# Substitutions in a minibinder against the exodeoxyribonuclease 7 small subunit

The target was the bacterial exodeoxyribonuclease 7 small subunit.

Target sequence: MAKQKILDFEAALRRLEEIVASLEGENESLEKSLTLFEEGVKLTETLRSHLDTAEQRIQVLMKDADGKMSAKDFEG

Starting binder sequence: SDEEEELEEELKKKKPAVLALIDAAISLYESVAEARKNEDEEEDDEEVKKKLKKSAKPLLEIAKQLKELYELFLKLLEEIEKEEQ

Every effect came from comparing predicted interfaces, so structures and outcomes alike were computed rather than measured.

## D45->F, S55->F and K67->I

The first mutant combined D45->F, S55->F and K67->I on binder helix 2, and predicted binding was weaker than for the starting design. Originally, D45 had touched target L30, S55 target F37, and K67 target F9 and E10. The mutant could not be placed reliably, so its contacts offered no explanation.

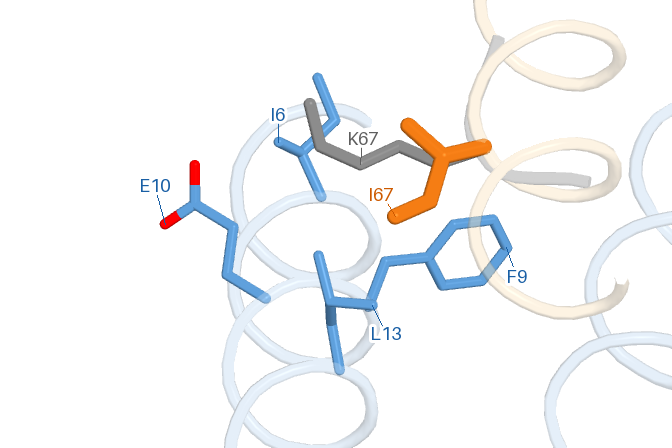
K67->I near target I6, F9, E10 and L13, with the old side chain gray, the new one orange and target residues blue. Only one of the repeated predictions is pictured each time, with dashes for its possible hydrogen bonds; the text follows the consensus of the predictions, so the two can differ.

## L59->I and L66->Y

With L59->I and L66->Y, predicted affinity decreased. Both leucines had faced largely nonpolar surface, L59 at target F37, G40 and V41, and L66 at target L47 and L51. Altered branching or a bulky ring may have spoiled that fit, though no dependable pose emerged.

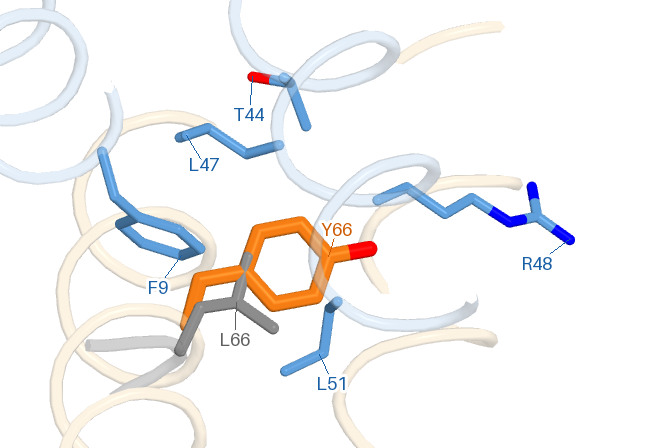
L66->Y beside target F9, L47 and L51.

## I26->E, Y29->I and K49->S

Together, I26->E, Y29->I and K49->S left predicted binding about the same. On helix 1, I29 kept the tyrosine's contacts with target F37 and V41, while E26 brought a like charge near target E45. S49 lost the lysine's hydrogen bond to the target E28 backbone, suggesting that this bond was dispensable.

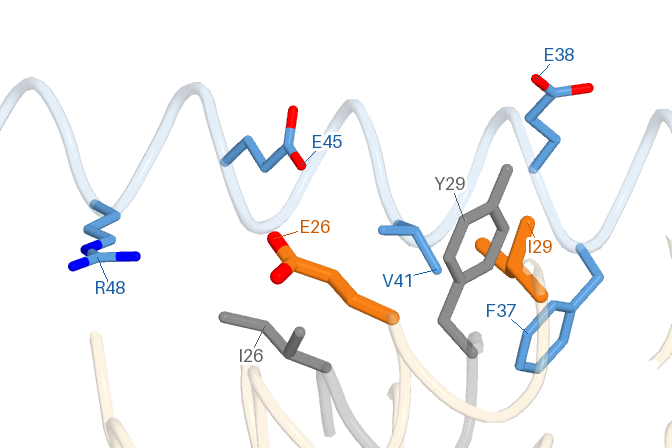
Y29->I and I26->E with target F37, V41, E45 and R48.

## R36->T and K67->L

The modelled interaction was essentially unchanged by R36->T and K67->L. T36 still touched target L34, and L67 kept target F9 while losing E10. Leucine plausibly stood in for the lysine's aliphatic stem. The starting design remained the current lead.

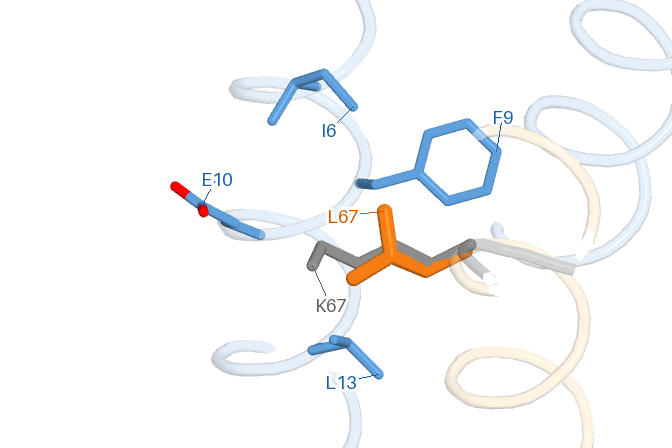
K67->L alongside target F9 and E10.

## K49->H, L66->R and K67->N

Introducing K49->H, L66->R and K67->N made predicted binding much weaker. The original side chains had met target E28 and L30, L47 and L51, and F9 and E10, respectively. Arginine at 66 would put a charge against leucines, a possible cost, but the mutant's placement was too uncertain to tell.

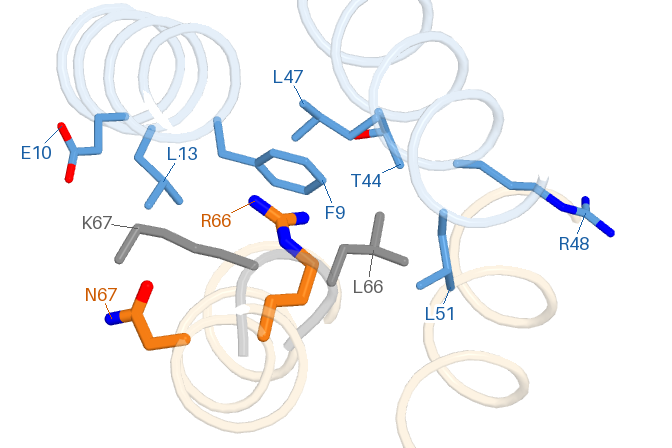
L66->R and K67->N laid onto the earlier design's pose, near target F9, E10, L47 and L51.

## K67->W and L69->I

Predicted affinity decreased with K67->W and L69->I. A large indole replaced the flexible lysine beside target F9 and E10, and a beta-branched residue replaced the leucine against target L51. Without a trustworthy model of the complex, the cause stayed open.

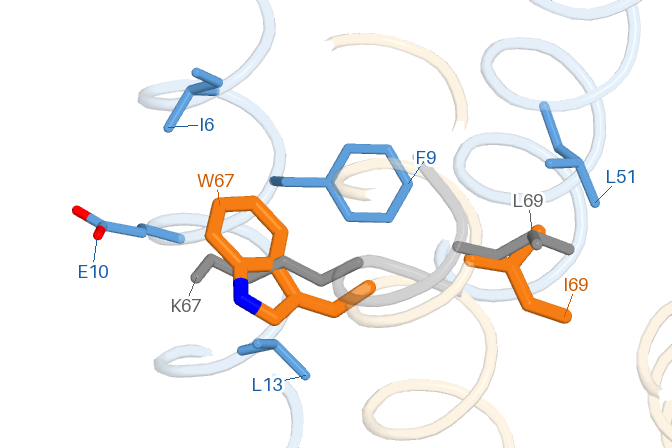
K67->W and L69->I with target F9, E10 and L51.

## K53->P and Y70->H

The pair K53->P and Y70->H weakened the modelled interaction. K53 had rested on target E24, while Y70 had spanned target K5, I6, F9, H50, L51 and A54. Proline tends to disrupt helices and histidine offers less nonpolar surface, so either could have contributed; the new contacts could not be assigned.

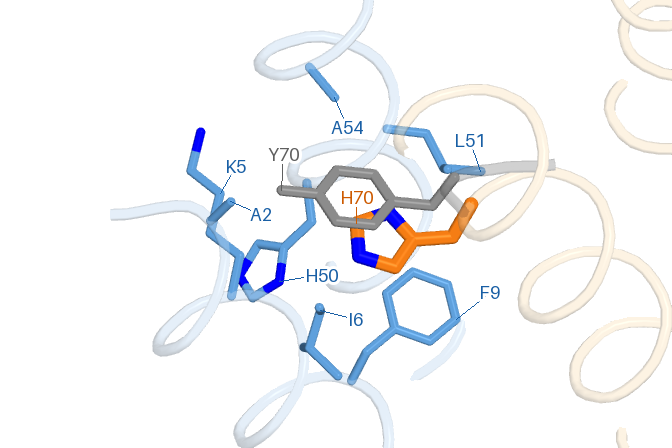
Y70->H among target K5, I6, F9, H50, L51 and A54.

## L66->A, L69->T and L77->R

For the mutant carrying L66->A, L69->T and L77->R, predicted binding was much stronger. A66 kept target L47 and exchanged L51 for F9, while T69 still touched target L51. R77 lay against target I58 and L61, despite the like charge of target R57 nearby. Binder K15 gained a salt bridge to target D52.

Smaller side chains at 66 and 69 may have let the helices settle more favorably, although no substitution was tested alone. All three were carried forward in what became the current lead.

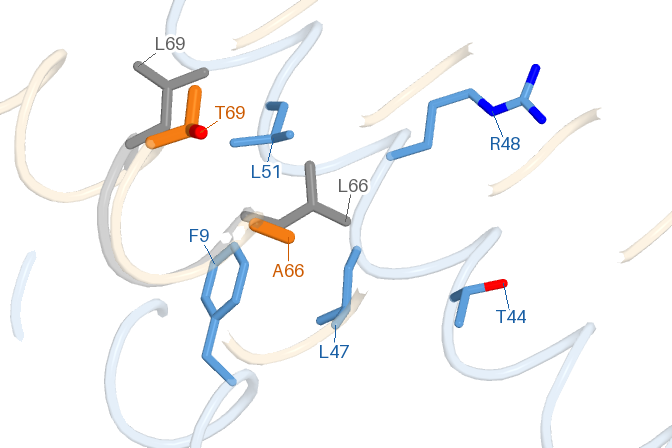
L66->A and L69->T facing target F9, L47 and L51.

## K15->R, I22->Q and F73->W

Against this lead, K15->R, I22->Q and F73->W sharply decreased predicted affinity. R15 retained the salt bridges to target D52 and E55 but approached the positive R48. Q22 traded packing against target T44 and R48 for a hydrogen bond to R48, and binder D23 lost its salt bridge to that arginine. W73 added a contact with target I58. Disturbance around target R48 seemed one plausible cause.

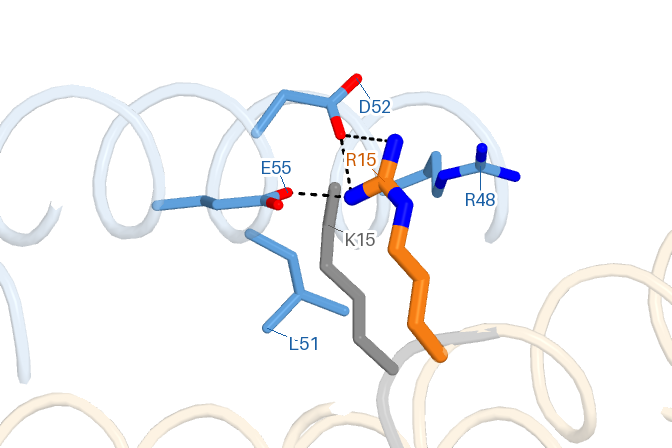
K15->R near target R48, D52 and E55.

## L52->V and K67->W

The modelled interaction got weaker with L52->V and K67->W. V52 kept target S33 and F37 but exchanged L34 for L23. W67 spread across target I6, F9, E10 and L13, giving up the lysine's salt bridge to E10. Binder A56 also lost target V20 and L23, so the losses may have outweighed the indole's wider reach.

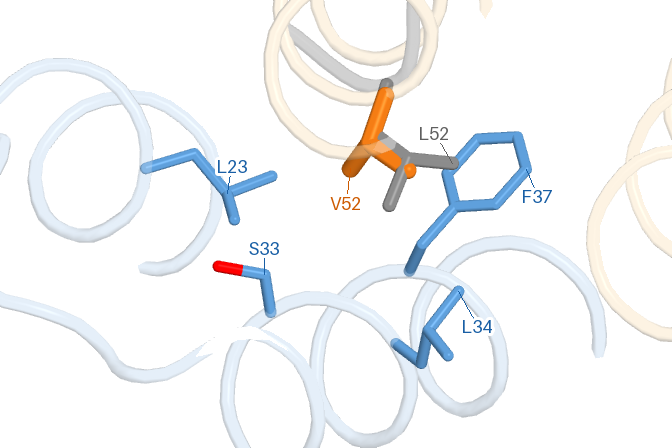
L52->V with target L23, S33, L34 and F37.

## R36->M and L59->I

Combining R36->M with L59->I gave far weaker predicted binding. M36 kept target L30 and added L34, whereas I59 retained only target F37, losing L16 and G40. This suggested that leucine's shape mattered at 59, consistent with the earlier I59 mutant, though neither isolated it.

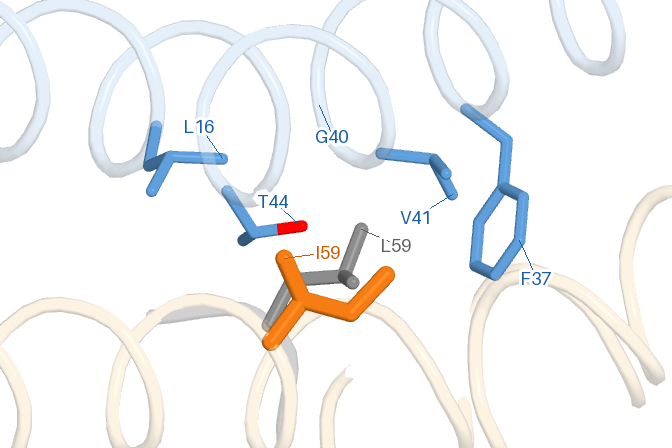
L59->I beside target L16, F37 and G40.

## F73->T and L74->V

A large decrease in predicted affinity followed F73->T and L74->V, late in helix 2. Position 73 shifted from target A54 and E55 to A54 and I58, and V74 kept target A2 but lost I6. Both replacements were smaller and beta-branched, which may have cost packing and helix stability.

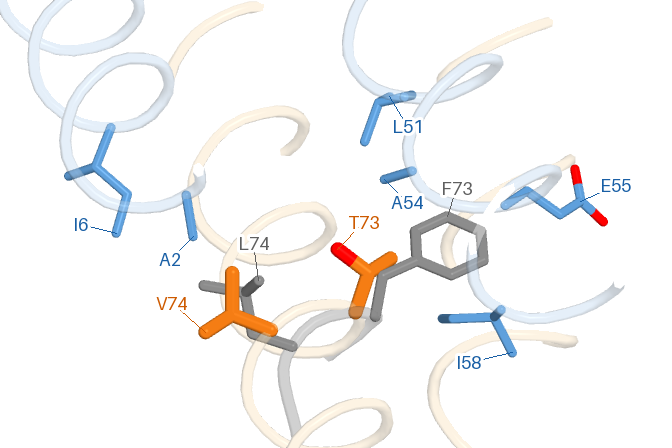
F73->T and L74->V with target A2, I6, A54, E55 and I58.

## L52->Q and L74->V

When L52->Q accompanied L74->V, the modelled interaction became much weaker. Q52 held only target S33, losing the leucine's contacts with L34 and F37, and V74 no longer reached target A2 or I6 consistently. A polar amide probably suited that hydrophobic patch poorly, but the valine could have shared the blame.

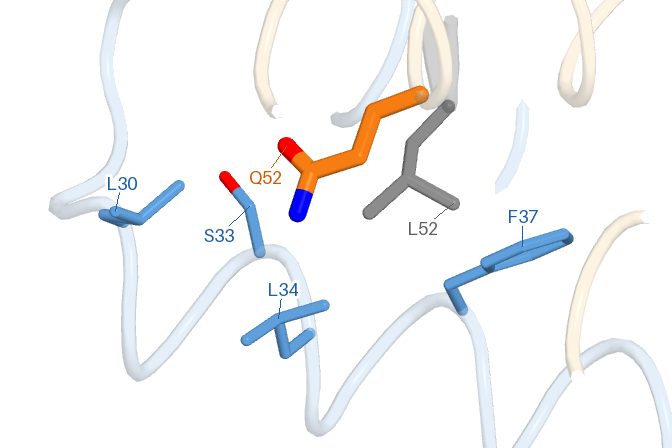
L52->Q near target S33, L34 and F37.

## E8->W and S55->G

Predicted affinity increased with E8->W and S55->G. Early in helix 1, E8 had touched only target M62, whereas W8 also covered E55 and I58. G55 largely withdrew from target F37, and binder K53 gained a salt bridge to target E26. The indole's broader packing was a plausible explanation, though glycine's share could not be separated. This mutant became the current lead.

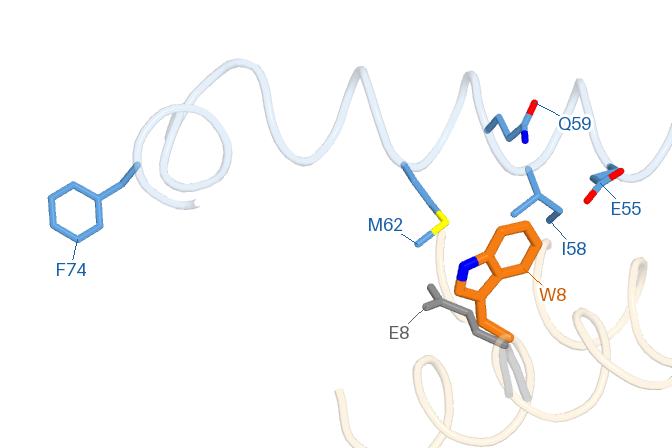
E8->W alongside target E55, I58 and M62.

## L11->I, Y29->L and F73->L

The substitutions L11->I, Y29->L and F73->L made little difference to predicted binding. Position 11 had no persistent target contact either way. L29 kept target F37 and E38 while swapping L34 for V41, and L73 kept target L51, A54 and E55 but lost I58. Neither aromatic ring appeared essential, and the current lead was retained.

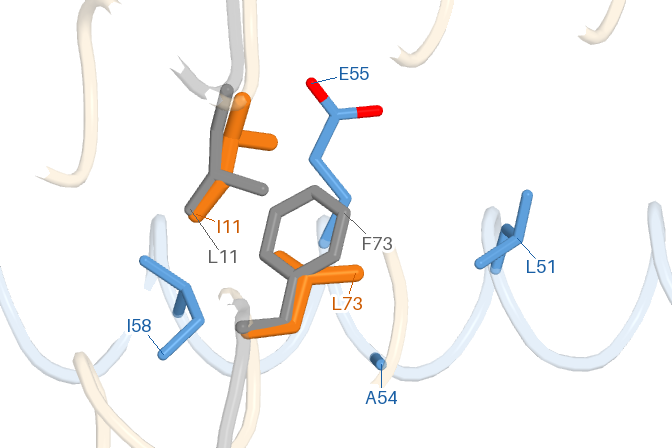
F73->L and L11->I with target L51, A54, E55 and I58.

## Y70->H and I80->F

With Y70->H and I80->F, predicted binding was weaker. H70 kept target F9 and L51 but lost K5, I6 and A54, while position 80 moved from target I58 and L61 to L61 and M62. Histidine's smaller footprint would fit both H70 mutants, although each carried a second substitution.

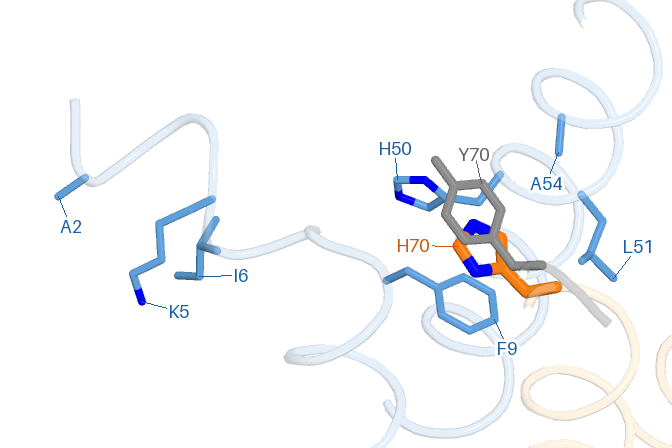
Y70->H surrounded by target K5, I6, F9, L51 and A54.

## The final design and what the predictions favored

The best design carried E8->W, S55->G, L66->A, L69->T and L77->R. Its interface was modelled with confidence, and its predicted binding was much stronger than the starting design's.

Final binder sequence: SDEEEELWEELKKKKPAVLALIDAAISLYESVAEARKNEDEEEDDEEVKKKLKKGAKPLLEIAKQAKETYELFLKLREEIEKEEQ

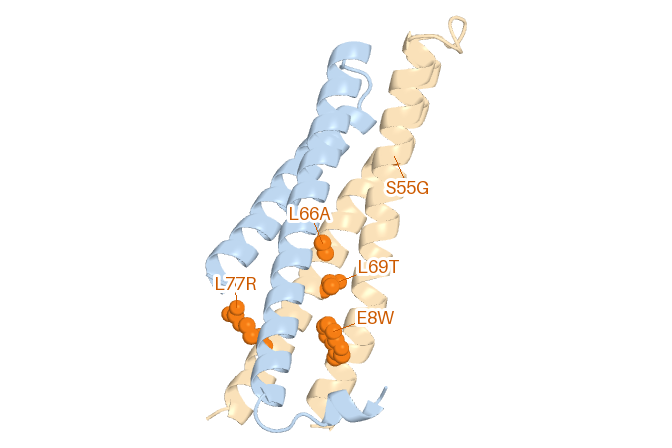
The whole final complex, with the target pale blue, the binder pale orange and side chains that differ from the start as orange spheres.

The predictions favored a largely hydrophobic helix 2 face with well-matched shapes: leucine at 52 against target L34 and F37, leucine at 59 against target L16, F37 and G40, tyrosine at 70 between target I6, F9 and L51, and leucine at 74 against target A2 and I6. Small residues at 66 and 69 were favored as a set with R77, as was tryptophan at 8 together with G55. Around this core, binder K15 paired with target D52 and E55, and binder D23 with target R48. Aliphatic residues appeared acceptable at binder position 29, as did leucine at 73.

The predictions argued against bulk or charge at binder position 66, valine or glutamine at 52, beta-branching at 59 or 74, histidine at 70, and added positive charge near target R48. Because every mutant combined substitutions, these preferences for single positions remained inferences.